# Reading a nanobody interface one side chain at a time

Target, the N-terminal domain-containing protein of NACHT-NTPase and P-loop NTPases from Tuber (possibly a single domain): MPKQKPSSAKALYRAAASARFLAEDVRAALLICPQLPHVDEIIRGVDEIGGVLDGVLGGLRDGSEKEGLEREVVERCRRTLDAVVGVVDLFLEEEVEGY

Starting binder, a nanobody numbered sequentially along its chain: QVQLQESGGGLVMTGGSLRLSCAVSGRALSRLLIAWFRQAPGKEREFVSGMLWSDGSTYSADSVKDRFTISRDKTKNTVYLQMNSLKPEDTAVYYCAAAYNLLGRIYVTDDRFYYWGQGTQVTVSS

The predicted pose of the binder on its target:
Amino acid sequence: MPKQKPSSAKALYRAAASARFLAEDVRAALLICPQLPHVDEIIRGVDEIGGVLDGVLGGLRDGSEKEGLEREVVERCRRTLDAVVGVVDLFLEEEVEGY
Amino acid sequence: QVQLQESGGGLVMTGGSLRLSCAVSGRALSRLLIAWFRQAPGKEREFVSGMLWSDGSTYSADSVKDRFTISRDKTKNTVYLQMNSLKPEDTAVYYCAAAYNLLGRIYVTDDRFYYWGQGTQVTVSS
Repeated sequence: MPKQKPSSAKALYRAAASARFLAEDVRAALLICPQLPHVDEIIRGVDEIGGVLDGVLGGLRDGSEKEGLEREVVERCRRTLDAVVGVVDLFLEEEVEGY
Repeated sequence: QVQLQESGGGLVMTGGSLRLSCAVSGRALSRLLIAWFRQAPGKEREFVSGMLWSDGSTYSADSVKDRFTISRDKTKNTVYLQMNSLKPEDTAVYYCAAAYNLLGRIYVTDDRFYYWGQGTQVTVSS
């Protein structure tokens, strides 16, 4: 199957939507990790990322020539969310190994 | 930070068998839901079979549950899809995908999975 390049707006929209779901999943995990240091501050940061992604999703519906900038924003948001997952995993991994 | 790489696709005759592999690397592997999806030309990507890494429990779409088996090798961090009694309608690109299962829920739609492999083609000829 040849790799069809969807319009850059569609591909970016899917990436933003996927990142938005990750933000919700990470947020839910943080709520069940009360022993994680600074968890409230981390949750606030994840909520800010969710807001940024909501803005990107809204702007993509309006059609914008700023897709390059918005792509960089989405990628940065995802990398930050992946880093938060890594922090949560250090905590969760200790529980898994303890069993 | 999760990486997935599929292998094992190819051409096979109707009634034949094929085993797909998905090598998984990265963080929080024990918290992953790993799933196979497939996409035939002109169709939406559809769920095939999935597994919770932590306890090895599995679930499959009704259309394949009697013919396909998902399994894992924890020492190789690899998930397998054993496909038996293959039919022409199984022809598709097969994707390995992963999502964190932090809420104890099962996901079967592709927009819930954040990590994807590149896909491997399976062609079943008559």

The site is helical. Its hydrophobic residues include F21, L22, A29, V85 and L92, and its charged ones include D25, R78, D82 and D89. The binder reaches it mainly through its CDR3 loop, with help from CDR1. All structures and binding changes here are predictions, not measurements.

## The CDR3 loop and its CDR1 neighbor

Does changing the binder's L to D at position 102, together with Y to F at 114, damage binding? It does; predicted binding suffers badly. In CDR3, L102 rests against the target's A29, while Y114 packs on S18 and L22 and hydrogen-bonds to D25. The variant has no reliable pose. A charge at a nonpolar contact is a plausible cause, but this pair cannot separate the two changes.

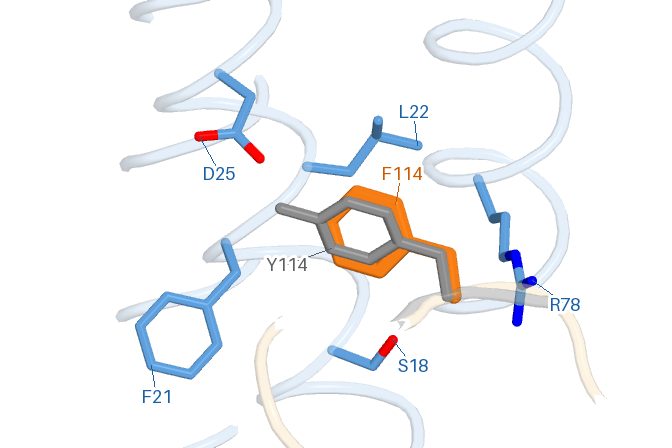
Y to F at 114, laid onto the earlier pose near S18, F21, L22, D25 and R78, with the old side chain gray, the new one orange and target residues blue. Dashes in these pictures mark polar contacts in a single prediction; only those that persist from model to model count as bonds in the text.

Would Y to Q at position 115 make a better or a worse binder? A worse one, by prediction. This CDR3 tyrosine only grazes the target's R78 and D82, yet with glutamine the model cannot place the binder confidently. The ring may matter more than its light contact suggests.

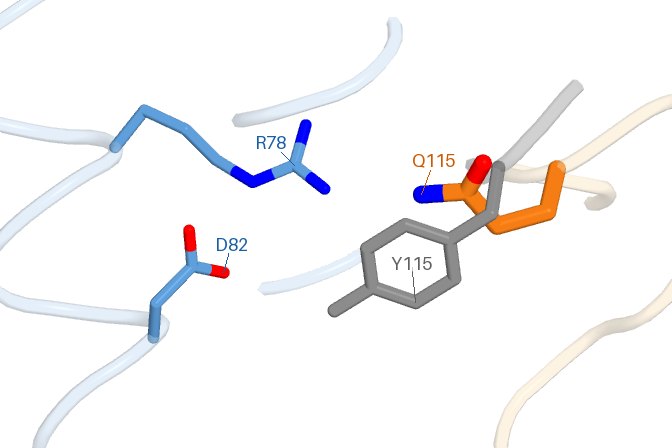
Y to Q at 115, beside the target's R78 and D82.

Is L to K at position 102 a gain, a loss or neutral? A large predicted loss. The leucine's contact with the target's A29 gives way to an uncertain pose. Lysine is tested alone here, which suggests that this spot prefers a hydrophobic side chain to a charged one.

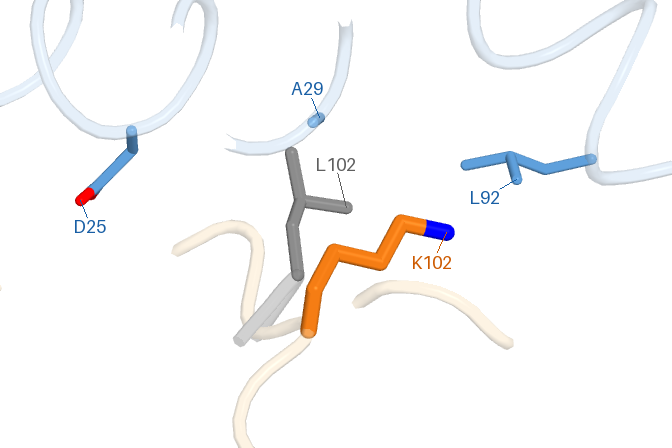
L to K at 102, laid onto the earlier pose near the target's D25, A29 and L92.

What is R to Y at position 31 likely to do to binding? Likely diminish it. In CDR1, R31 lies against the target's L92 and hydrogen-bonds to its backbone. The variant yields no trustworthy pose, perhaps because a rigid, neutral ring cannot match arginine's reach and hydrogen bonding.

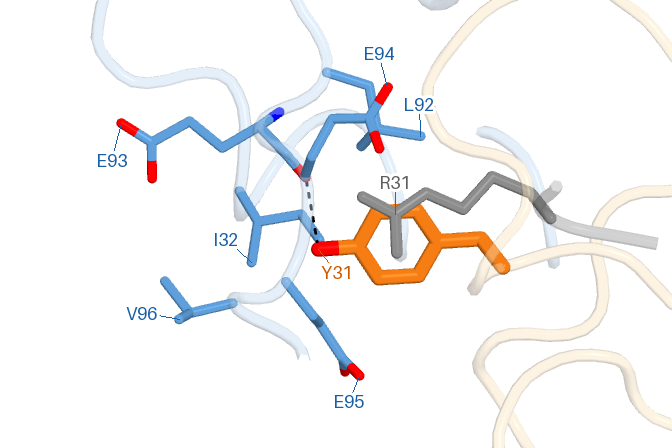
R to Y at 31, with the target's I32 and L92 through V96.

Is R to I at position 31, combined with Y to S at 100, an upgrade or a downgrade? A steep predicted downgrade, with no dependable pose. Isoleucine cannot make R31's hydrogen bond to the target's L92, and serine lacks the ring that CDR3's Y100 sets against V85. Either change could be responsible.

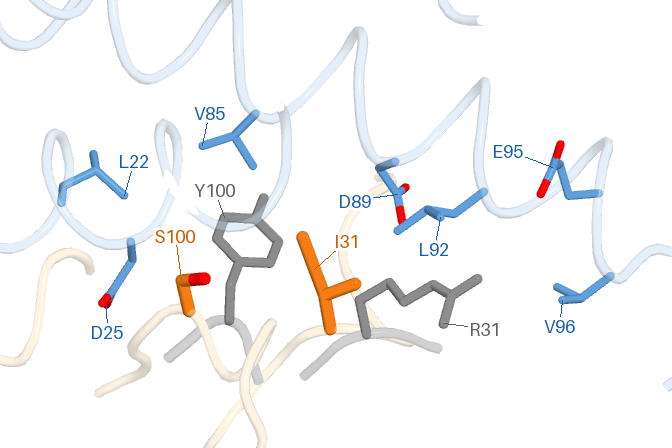
R to I at 31 and Y to S at 100, with target residues including L22, V85, D89 and L92.

Does Y to E at position 115 damage binding? It does; binding is predicted to suffer. Glutamate might pair with the target's R78, but D82, which tyrosine also brushes, could repel it. No clear pose emerges to test either idea.

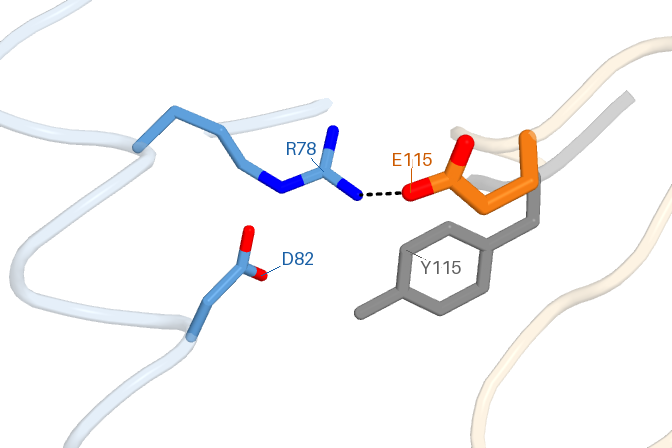
Y to E at 115, beside the target's R78 and D82.

Would Y to V at position 114 make a better or a worse binder? A worse one in the model, with its placement unresolved. Valine is probably too short to cover the target's S18 and L22 as tyrosine does, and it has no hydroxyl for D25.

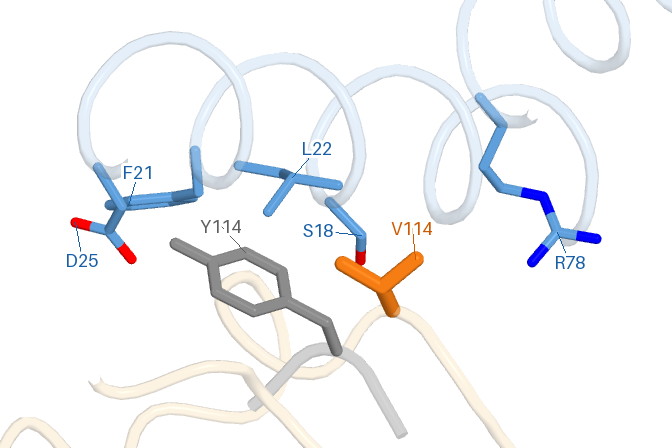
Y to V at 114, among the target's S18, F21, L22, D25 and R78.

Is Y to L at position 115 a gain, a loss or neutral? A predicted loss, again without a settled pose. Polar, acidic and aliphatic replacements all fall short beside the target's R78 and D82. Something particular to tyrosine seems useful, though its faint contacts do not reveal what.

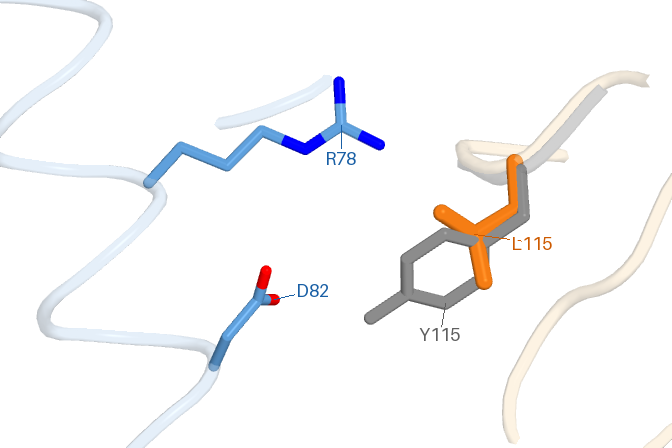
Y to L at 115, laid onto the earlier pose near the target's R78 and D82.

What is R to M at position 31 likely to do to binding? Likely diminish it greatly. Methionine is long and flexible but cannot donate arginine's hydrogen bond to the target's L92, and the pose becomes uncertain. As with tyrosine, the missing charged tip may be the problem. The starting binder remains the best design so far.

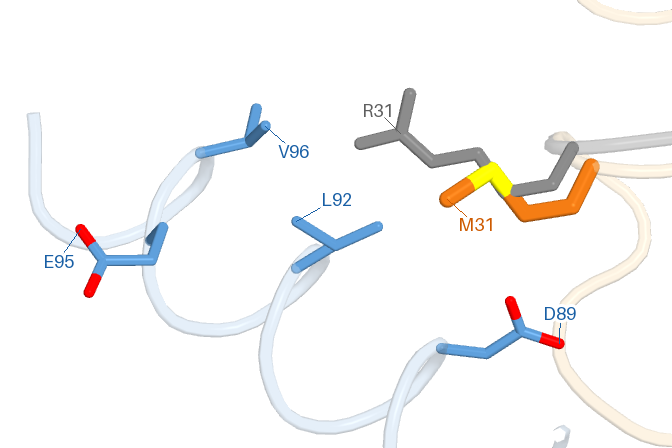
R to M at 31, near the target's D89, L92, E95 and V96.

## Around the target's L22, D25 and R78

Is V to T at position 108, combined with Y to F at 114, an upgrade or a downgrade? A large predicted upgrade, and both changes are carried forward. Neither residue at CDR3 position 108 holds a steady contact. F114 gives up the hydrogen bond to the target's D25, keeps S18, L22 and its backbone bond to R78, and adds packing on A19 and R78. The binder's Y100 also gains a hydrogen bond to D82.

Phenylalanine may sit better on this partly nonpolar patch, but neither change is isolated. Its earlier appearance in a losing pair may reflect the accompanying D102.

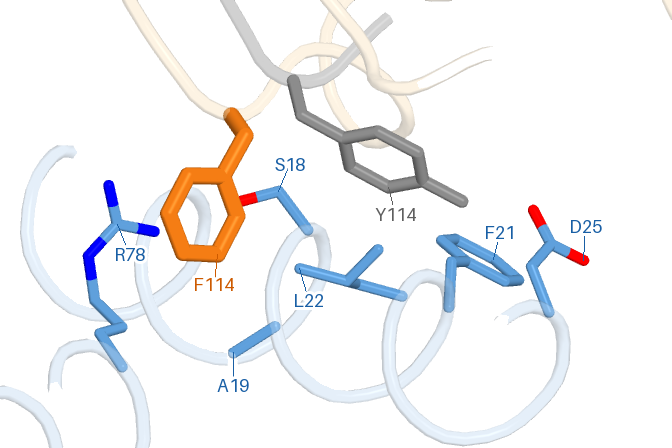
Y to F at 114, among the target's S18, A19, F21, L22, D25 and R78.

Does Y to N at position 100, together with Y to L at 107, damage binding? It does; predicted binding falls sharply below the best design so far. N100 still touches the target's L22 and V85 but loses the hydrogen bond to D82, as does the backbone of the binder's Q1. In CDR3, L107 cannot keep tyrosine's hydrogen bond to D25. These polar losses probably contribute, in unknown shares.

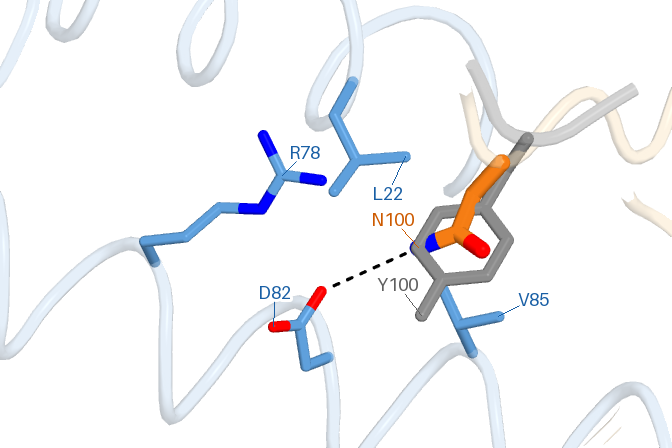
Y to N at 100, near the target's L22, R78, D82 and V85.

Would R to Y at position 31, with F back to Y at 114, make a better or a worse binder? A much worse one, by prediction, with no reliable pose. In the best design so far, R31 forms salt bridges with the target's D89 and E94, which tyrosine cannot make. Restoring the hydroxyl at 114 may disturb packing around A19 and L22. Since Y31 already loses on its own, this pair does not establish the worth of F114.

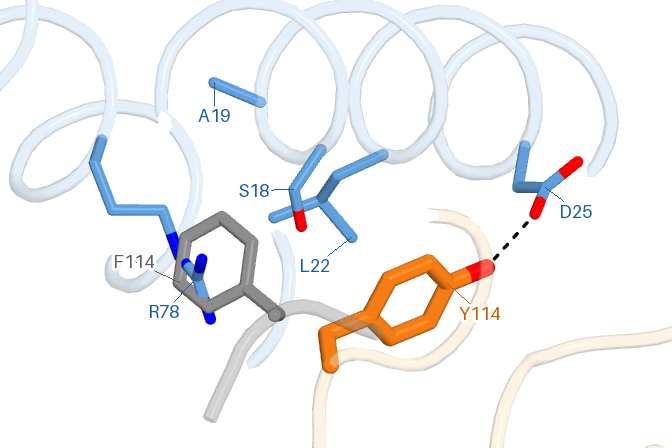
F to Y at 114, among the target's S18, A19, L22, D25 and R78.

Is A to E at position 99 a gain, a loss or neutral? A predicted gain, and the change is kept. Alanine at this CDR3 position has no steady contact, whereas glutamate reaches the target's R78 and forms a salt bridge. The binder's Y115 now packs on R78, and F114 trades S18 for A15. The new charge pair appears to outweigh the loss of the hydrogen bonds from Q1 and Y100 to D82.

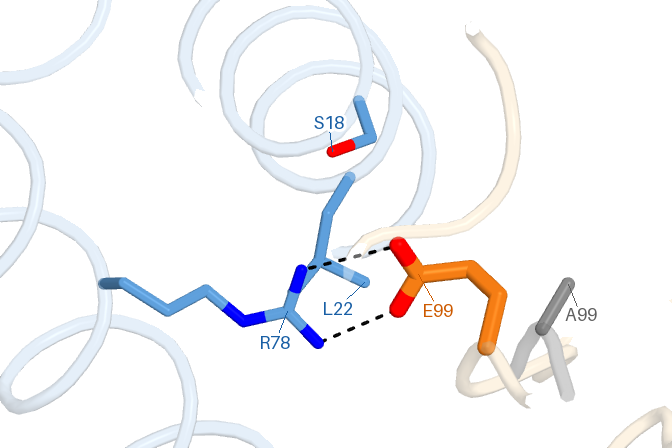
A to E at 99, near the target's S18, L22 and R78.

## CDR2 and the side facing S18

What is L to K at position 52 likely to do to binding? Likely nothing. Neither side chain at this CDR2 position touches the target consistently, so the added charge seems to find no lasting partner. Leucine stays.

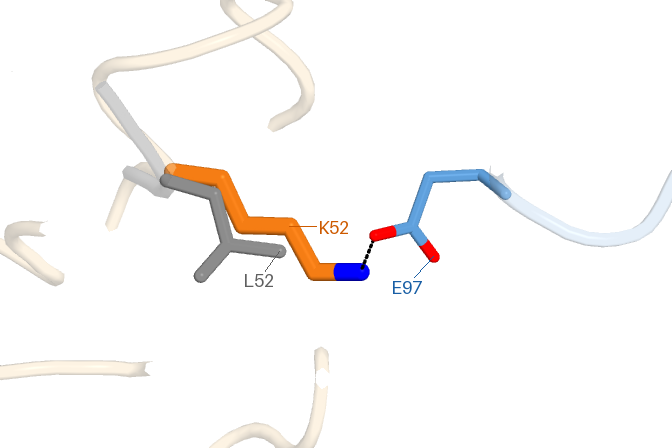
L to K at 52, shown with the target's E97.

Is F to W at position 113 an upgrade or a downgrade? Neither; the prediction is a sideways move. In CDR3, phenylalanine skims the target's S18, and tryptophan merely skims R14 as well. A new salt bridge from the binder's R31 to E93 brings no clear benefit, and the change is not kept.

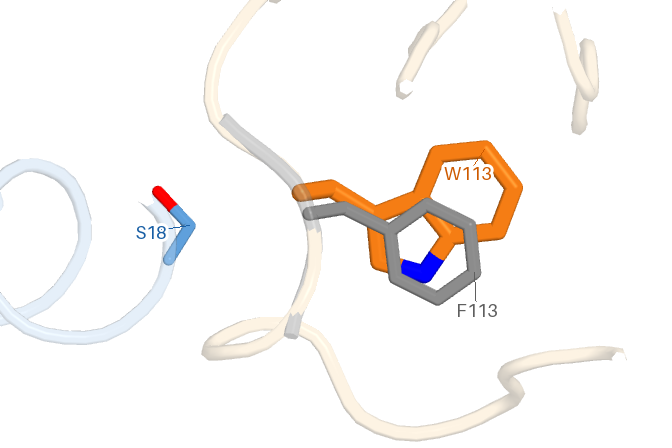
F to W at 113, beside the target's S18.

Does Y to F at position 107, together with D to P at 111, damage binding? It does; predicted binding suffers heavily. F107 lacks the hydroxyl that bonds to the target's D25. In CDR3, D111 makes a backbone hydrogen bond with S18, while proline only brushes R14, A17, S18 and F21. Proline has no backbone NH and may also reshape the loop, but the two changes share the result.

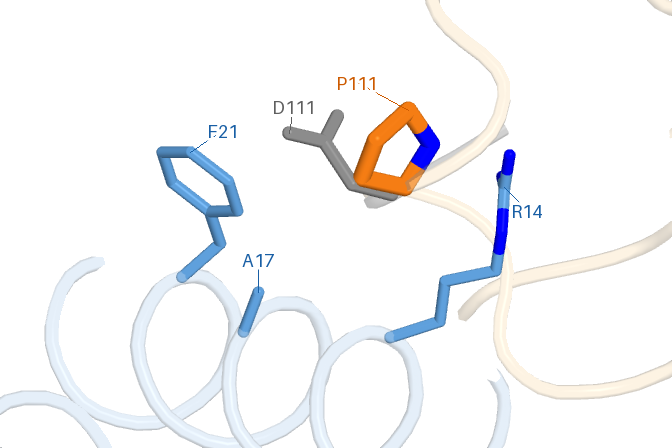
D to P at 111, near the target's R14, A17 and F21.

## What this target wants

The best design overall carries A to E at 99, V to T at 108 and Y to F at 114. It has a confidently modelled interface and is predicted to bind far better than the start.

Its sequence: QVQLQESGGGLVMTGGSLRLSCAVSGRALSRLLIAWFRQAPGKEREFVSGMLWSDGSTYSADSVKDRFTISRDKTKNTVYLQMNSLKPEDTAVYYCAAEYNLLGRIYTTDDRFFYWGQGTQVTVSS

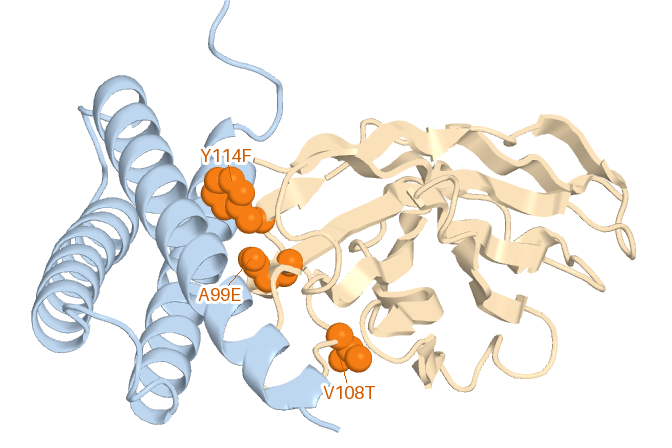
The final complex, with the target pale blue, the binder pale orange and side chains that differ from the start as orange spheres.

The predictions favor hydrophobic CDR3 side chains against the target's nonpolar surface: the binder's Y100 on L22 and V85, L102 on V26, A29 and V85, and F114 on A15 and R78. The support for F114 comes paired with T108.

Around that packing, they favor matched polar partners. The target's R78 takes the binder's E99, D89 takes R31, and D82 takes a hydrogen bond from Y115, whose ring lies on R78. The target's D25 pairs with R105 and Y107, and S18 bonds to the backbone of D111.

They disfavor a charge at binder position 102, neutral replacements for R31, a small side chain at 114, and the tested substitutes for Y115. Shrinking Y100, removing the hydroxyl at 107 and placing proline at 111 also look risky, although each is seen only in combination.